Fitting a nanobody to an acidic patch on a Hymenobacter immunity protein

The surface this nanobody covers is built mainly from two stretches of helix and loop, where aspartates and glutamates surround a few aromatic rings. It belongs to the target, an immunity protein from a contact-dependent growth inhibition system in Hymenobacter.

Target sequence: MSFQELYPRLWNFFCAYFPDADFDNLTDEAVVARYKADARASEVDRAVAELDRLLADAAQWETAADDANRYFETPAEMRQWLLMVRKELTGSAPPLT

Starting nanobody: QVQLQESGGGLVQAGGSLRLSCTYSGQTFRIRALGWFRQAPGKERETVATILSKTGRTQYADAVKGRFTISRDNAKDTVYLEMNSLKPEDTAVYYCASKDRHPYGGEFDNWGQGTQVTVSS

Modelled complex:
């Protein structure tokens, strides 16, 4: 199944917010903050639930990055980026690891 | 990395037209956005037009809206700036630039050498 089919809320977020922000000089943290401010709290909660599943599903990471118009040198870089997204959506740092 | 090379500049009379070209090569899969910038003597460099690599959407400086068009030809690895209804105030060195897809590269950080455009009255 495709990234869009498995992670529809994340797909909508990644496709709608990151590429258009490339006109602006925003950090990716600021892009996530923009999404959080726009979305209902229930949608943010569902996006976080999808993100927790995605963190365990590295097979989808290349497609997710491409849909966000981002490139990562290594899977470790992508993982750190996904953890940053989670931190910005929830307002808390992930556990040590 | 990504290499950029501009061409097509020159001298043109007011009201005339020019098309600038910028060829890009190297790690082109890393291009997040492409843009045209210009710098007149004694002035700060300014954005003229940008195009997003993923969506093809464009933005323009107010001073050039309706007169300039940015476009991309994927088959030729080339971005263009079509300039119509040129005015003397369009006189500048024009630069092509790219923005990297890597998350911390949020600014245009890769630049061509520039091409001179001179618009005579």

All structures and binding outcomes here are computer predictions, not measurements. Each step mutates the parent, meaning the best design so far. Numbering is sequential along each chain and follows no antibody scheme.

The first step changes His102 to Phe in the nanobody's CDR3, and predicted binding is reduced. The histidine rests against the target's Glu77 and hydrogen-bonds to it, whereas the mutant cannot be placed reliably. A purely nonpolar ring probably suits this acidic spot less well, and His102 stays.

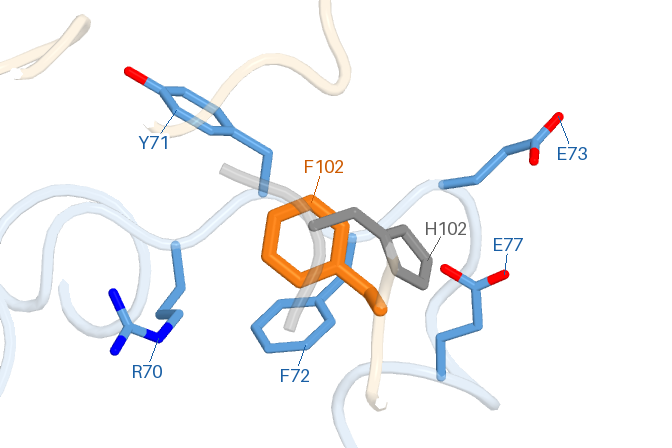
His102 to Phe near the target's Tyr71, Glu73 and Glu77, with the old side chain gray, the new one orange and target residues blue. Throughout, dashed lines are the polar contacts of just the one model drawn; some don't hold up in repeat predictions, and the text doesn't count them.

Next, Arg32 to Tyr in CDR1 comes with Leu52 to Gly in CDR2. The result is a better predicted binder and becomes the parent. Arg32 has a salt bridge to the target's Asp22, but also sits near the like charge of Arg70. Tyr32 instead hydrogen-bonds to the target backbone at Pro19, Ala21 and Asp22, and lies against Pro19, Asp22, Phe23 and Asn69. Gly52 gives up most of the leucine's contact with Asp22 and Phe23, perhaps making room for the ring.

Nearby, the binder's Ala33, Lys54 and Thr55 gain contacts with the target's Phe23, Pro19 and Asp20, respectively, while its Arg57 loses a salt bridge to Asp20 and its Lys99 a hydrogen bond to Asp22. The credit belongs to the two mutations jointly.

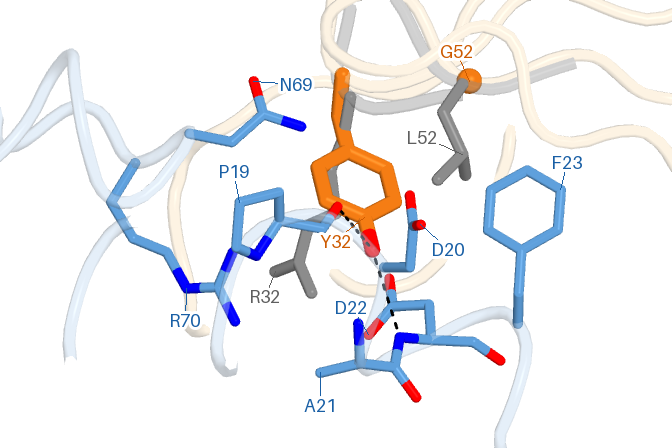
Arg32 to Tyr and Leu52 to Gly, with the target's Pro19, Asp22, Phe23 and Arg70.

Combining Tyr32 to Glu with Arg101 to Tyr in CDR3 brings a large predicted loss. The parent's Arg101 forms a salt bridge with the target's Asp66, hydrogen-bonds to Asn69 and pairs backbone to backbone with Tyr71. The variant has no dependable pose, but removing a positive charge while adding a negative one near Asp22 plausibly works against it.

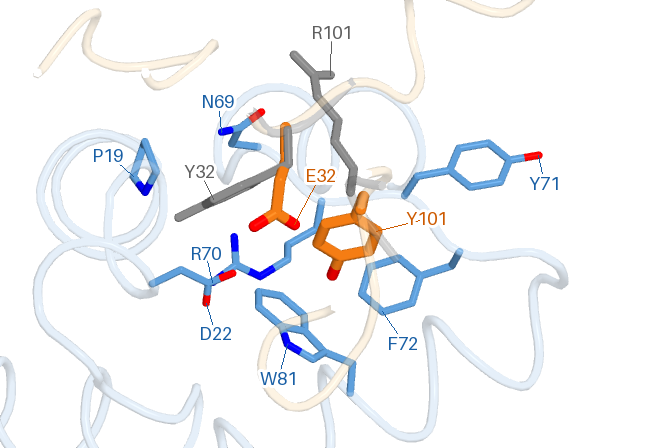
Tyr32 to Glu and Arg101 to Tyr, overlaid on the parent's pose by the target's Asp22, Asn69 and Tyr71.

With Arg30 to Lys in CDR1 alongside Arg101 to Tyr, predicted binding falls sharply. Arg30 lies on the target's Tyr71 and pairs with Glu73; where the replacements sit is uncertain. Lysine keeps the charge, so suspicion falls on position 101, though this step cannot separate the two.

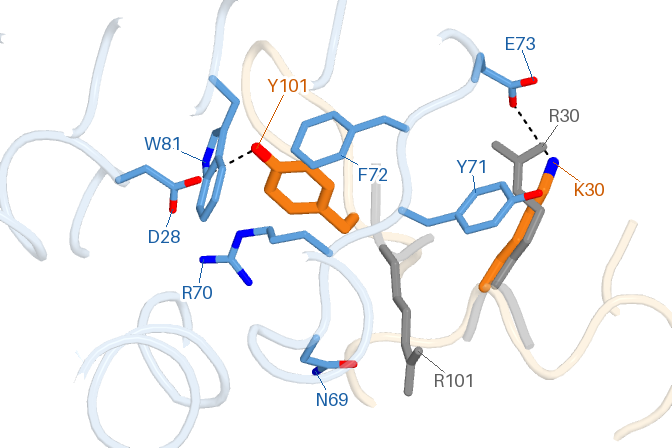
Arg30 to Lys and Arg101 to Tyr near the target's Asn69, Tyr71 and Glu73.

Tyr32 to Ser, together with Arg57 to Asn in CDR2, gives a much poorer predicted binder. In the parent, Arg57 leans on the target's Asp20 and Phe23 and forms a salt bridge with Asp24. No clear binding mode emerges, possibly because both new side chains are too short to reach the old partners.

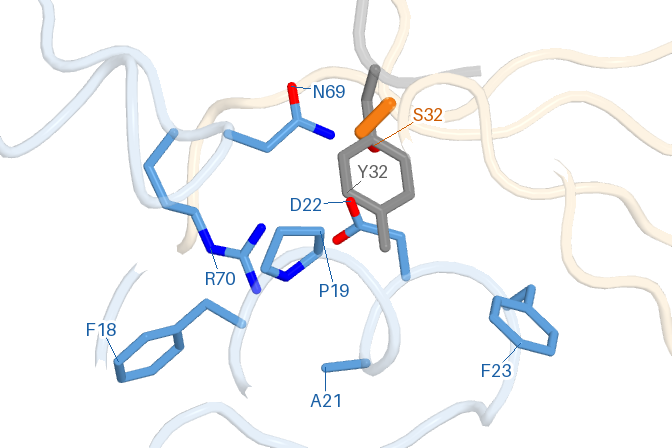
Tyr32 to Ser among the target's Pro19, Ala21, Asp22 and Phe23.

Changing Tyr32 to Trp and Arg101 to Tyr is expected to reduce affinity greatly. Tryptophan is aromatic but bulkier than tyrosine and lacks its hydroxyl, while Tyr101 offers the target's Asp66 no charge. With the complex unresolved and both positions changed, tryptophan's own effect is unknown.

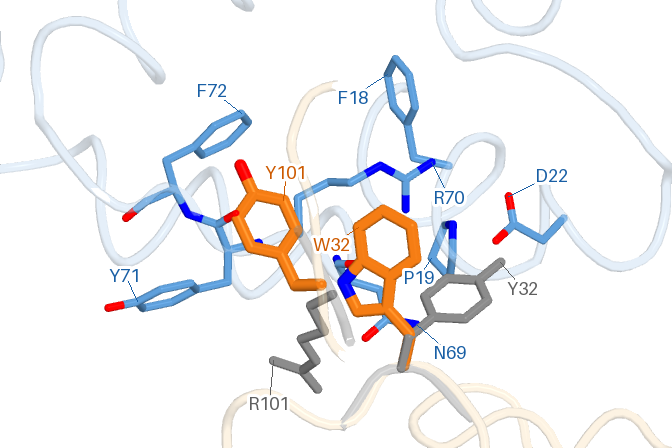
Tyr32 to Trp and Arg101 to Tyr, overlaid on the parent's pose by the target's Pro19, Asn69 and Tyr71.

When Tyr32 to Thr is paired with Ser53 to Asp in CDR2, the modelled interface deteriorates severely. Ser53 only grazes the target's Asn69, and the new contacts cannot be assigned. Losing the ring and bringing another acid to an acidic surface may both contribute.

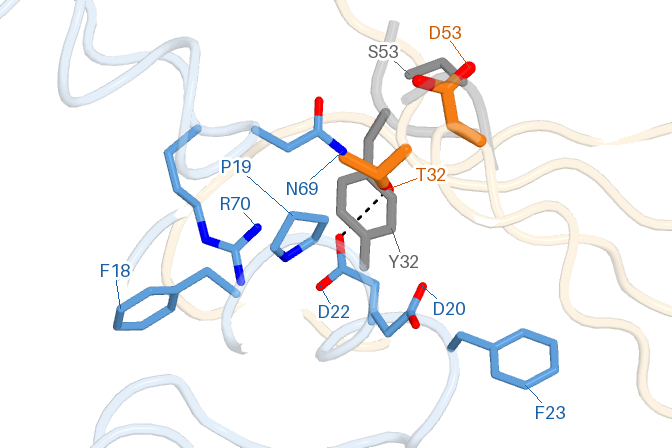
Tyr32 to Thr and Ser53 to Asp beside the target's Asp20, Asp22 and Asn69.

Lys54 to Tyr and Thr58 to Val, both in CDR2, produce a large predicted loss. Lys54 makes salt bridges with the target's Asp66 and Asp67, whereas Thr58 merely brushes Phe23. The variant finds no settled position, and the missing lysine charge seems the likelier cause.

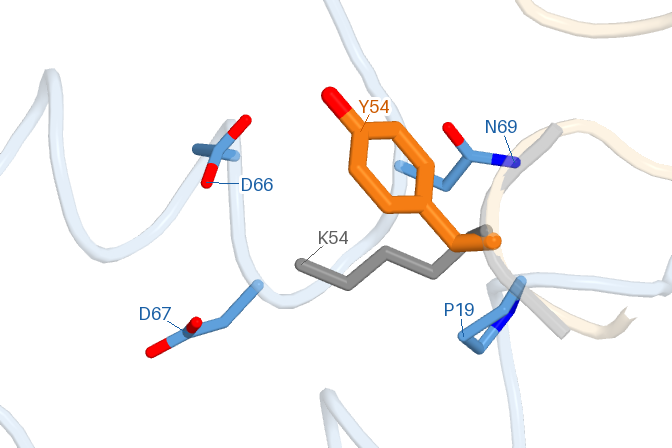
Lys54 to Tyr, overlaid on the parent's pose by the target's Pro19, Asp66, Asp67 and Asn69.

Tyr32 to Phe, with Thr50 to Ser in CDR2, makes a poorer predicted binder. Phe32 keeps the tyrosine's packing partners but loses its hydrogen bonds to the target backbone. Position 50 skims the target's Phe23 either way, which points to the missing hydroxyl at 32 without proving it responsible.

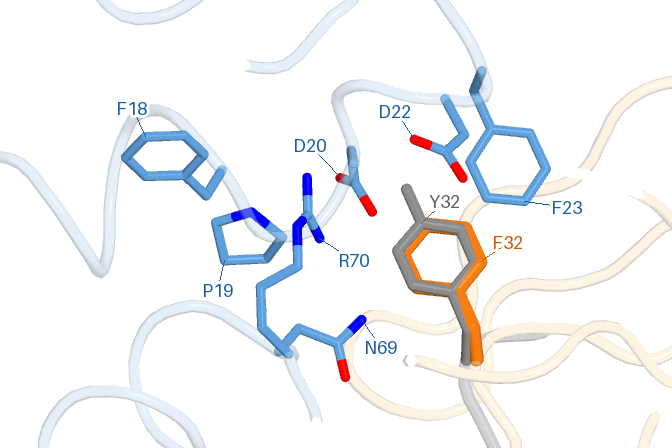
Tyr32 to Phe with the target's Pro19, Asp22, Phe23 and Asn69.

Tyr32 to Leu alone reduces predicted binding. Leucine makes no backbone hydrogen bonds to the target and hardly reaches its Asp22 and Asn69, and the binder's Ala33 loses contact with Phe23. Hydrophobic bulk appears to be no substitute for a ring tipped with a hydroxyl.

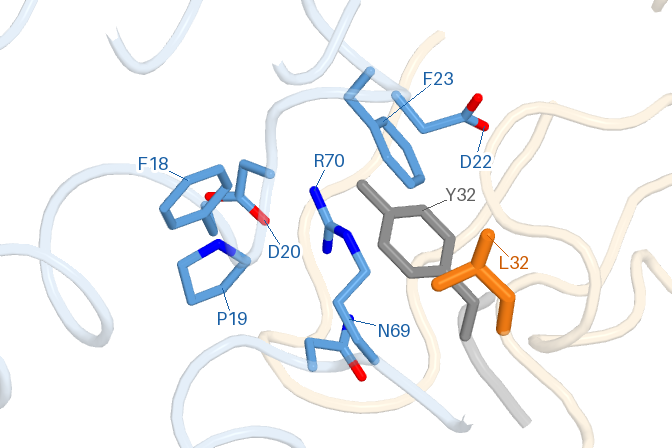
Tyr32 to Leu next to the target's Asp22, Phe23 and Asn69.

Arg101 to Ser is expected to reduce affinity greatly. The arginine extends along the target's Asn69, Arg70 and Tyr71 and reaches Asp66; without it, the nanobody has no reliable placement. Its length and charge probably both matter, and their loss could also account for the steps containing Tyr101.

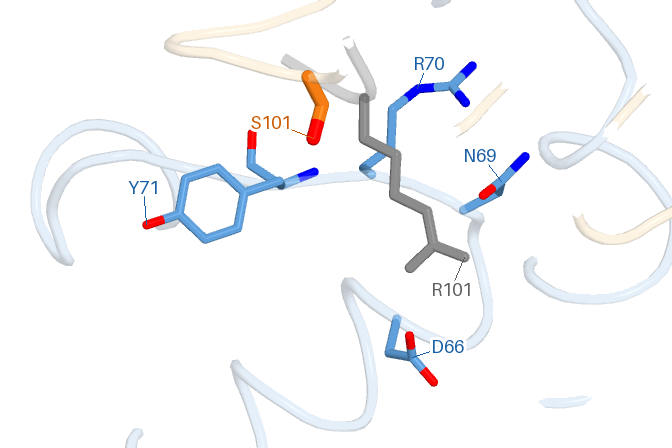
Arg101 to Ser, overlaid on the parent's pose by the target's Asp66, Asn69, Arg70 and Tyr71.

After Arg57 to Ser, predicted binding is much reduced. The bound arrangement is unclear, but a short, neutral serine is unlikely to cover the target's Phe23 and cannot form a salt bridge with Asp24. The earlier Asn57 would have similar shortcomings.

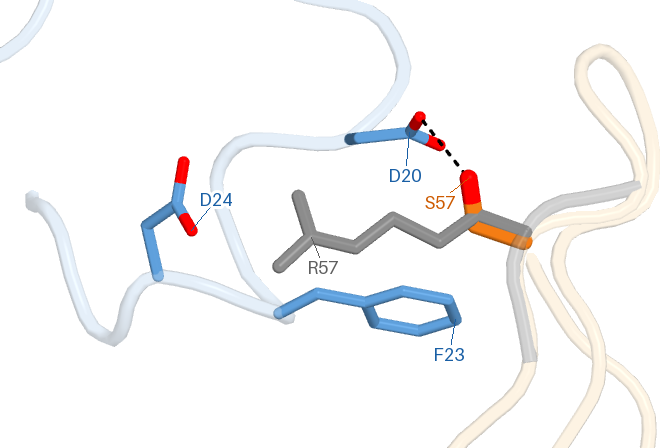
Arg57 to Ser beside the target's Asp20, Phe23 and Asp24.

His102 to Arg yields a predicted gain and is carried forward. The hydrogen bond to the target's Glu77 disappears, and Arg102 only brushes Arg70, Tyr71 and Glu73, so its own contacts do not explain the result. However, the binder's Tyr104 now meets the target's Glu29 and hydrogen-bonds to it. A shift in CDR3 may help, as may a positive charge that Phe102 could not supply.

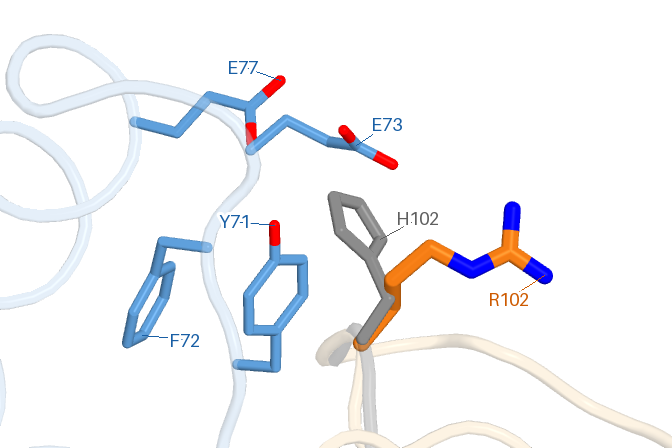
His102 to Arg near the target's Tyr71, Glu73 and Glu77.

In CDR1, Ala33 to Leu makes a far poorer predicted binder. The alanine's methyl group sits directly against the target's Phe23. The mutant has no convincing pose, suggesting too little space for leucine.

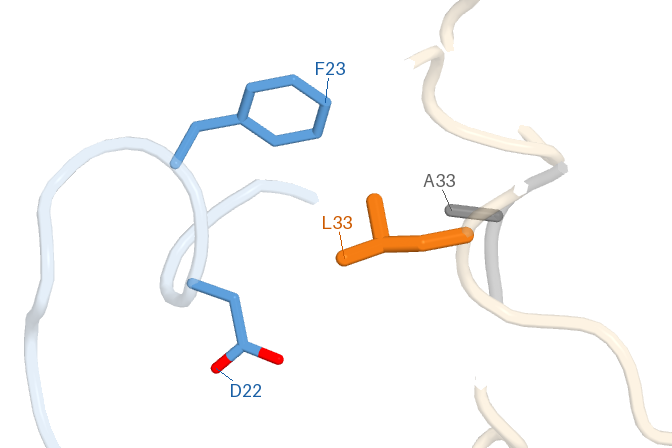
Ala33 to Leu by the target's Asp22 and Phe23.

With Tyr104 to Pro and Gly105 to Asp in CDR3, the modelled interface deteriorates greatly. Pro104 loses the tyrosine's hold on the target's Glu29. Gly105 has no lasting contact, but Asp105 puts a negative charge near the target's Asp22 and Asp28, where repulsion is likely. The binder's Pro103 also leaves Trp81, and a new salt bridge from its Arg102 to Glu73 does not compensate.

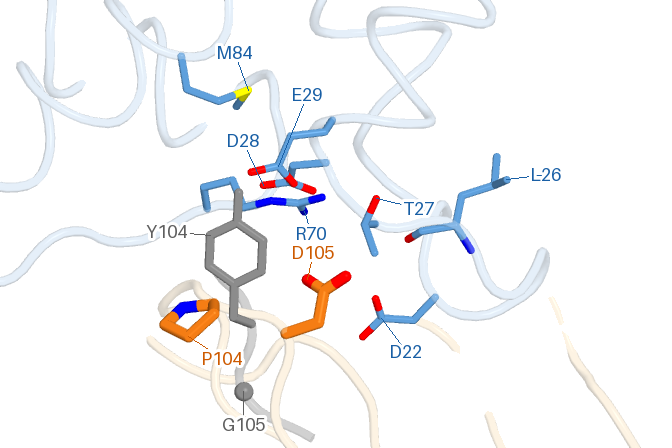
Tyr104 to Pro and Gly105 to Asp with the target's Asp22, Asp28 and Glu29.

Arg30 to Tyr and Ile31 to Tyr in CDR1 cause a steep predicted loss. The parent's Arg30 engages the target's Tyr71 and Glu73, while Ile31 scarcely meets Asn69. The new rings cannot be located with confidence; the lost salt bridge, crowding or both could be responsible.

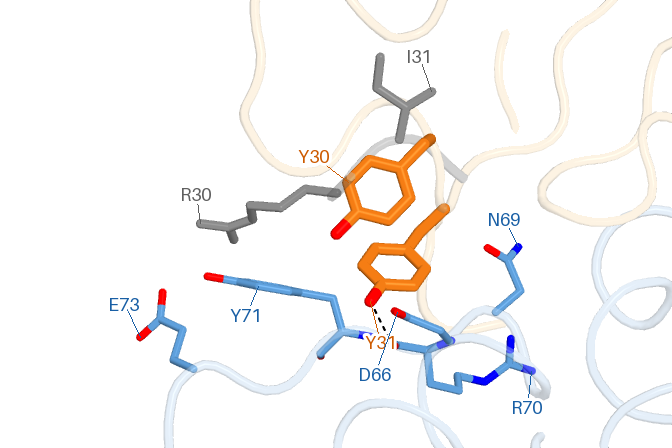
Arg30 to Tyr and Ile31 to Tyr near the target's Asn69, Tyr71 and Glu73.

Thr50 to Asn and Gly52 to Asn in CDR2 improve predicted binding, and both are kept. Where the old residues only skim the target's Phe23, both asparagines press against it. Asn52 also hydrogen-bonds to Asp20, Asn69 and the backbone of Pro19. The binder's Arg57 regains its salt bridge to Asp20, and its Lys99 settles against Asp22. Compact amides seem to fill this space while satisfying its polar groups, although neither mutation is tested alone.

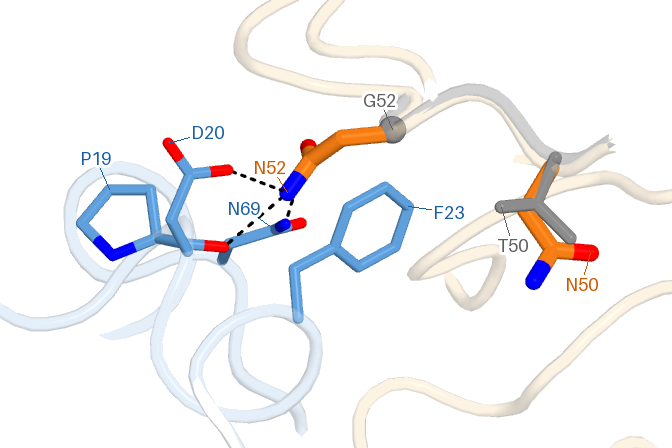
Thr50 to Asn and Gly52 to Asn among the target's Pro19, Asp20, Phe23 and Asn69.

This is the best design overall, a far better predicted binder than the start, with a confidently modelled interface. It carries Arg32 to Tyr, Thr50 to Asn, Leu52 to Asn (by way of Gly) and His102 to Arg.

Final sequence: QVQLQESGGGLVQAGGSLRLSCTYSGQTFRIYALGWFRQAPGKERETVANINSKTGRTQYADAVKGRFTISRDNAKDTVYLEMNSLKPEDTAVYYCASKDRRPYGGEFDNWGQGTQVTVSS

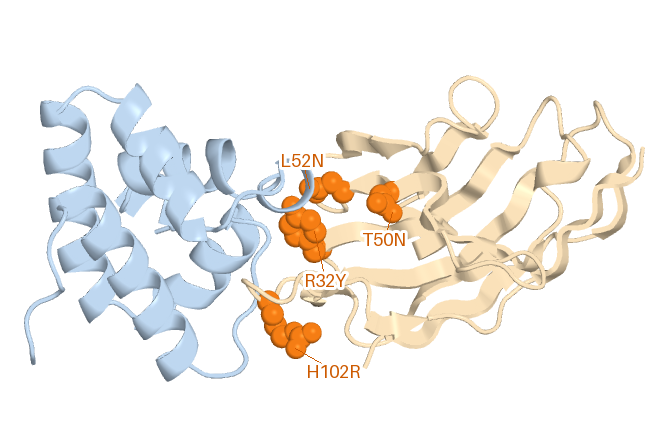
The final complex, with the target pale blue, the binder pale orange and side chains that differ from the start as orange spheres.

The predictions favor a binder that meets this target's acids with long, positive side chains. The clearest cases are Arg101 facing Asp66 and Arg57 facing Asp20 and Asp24. Paired mutations suggest the same for Lys54 facing Asp66 and Asp67, and for Arg30 facing Glu73. Arginine is also preferred at binder position 102, despite little direct contact.

Around the target's Phe23, the predictions favor a close fit with hydrogen bonding: tyrosine at binder position 32, a small alanine at 33 and asparagines at 50 and 52. In CDR3, Pro103 against the target's Phe72 and Trp81, and Tyr104 against Glu29, complete the modelled interface. The changes to avoid are shortening or neutralizing the positive side chains, replacing Tyr32, crowding position 33 and, probably, adding acidic residues opposite an already acidic surface.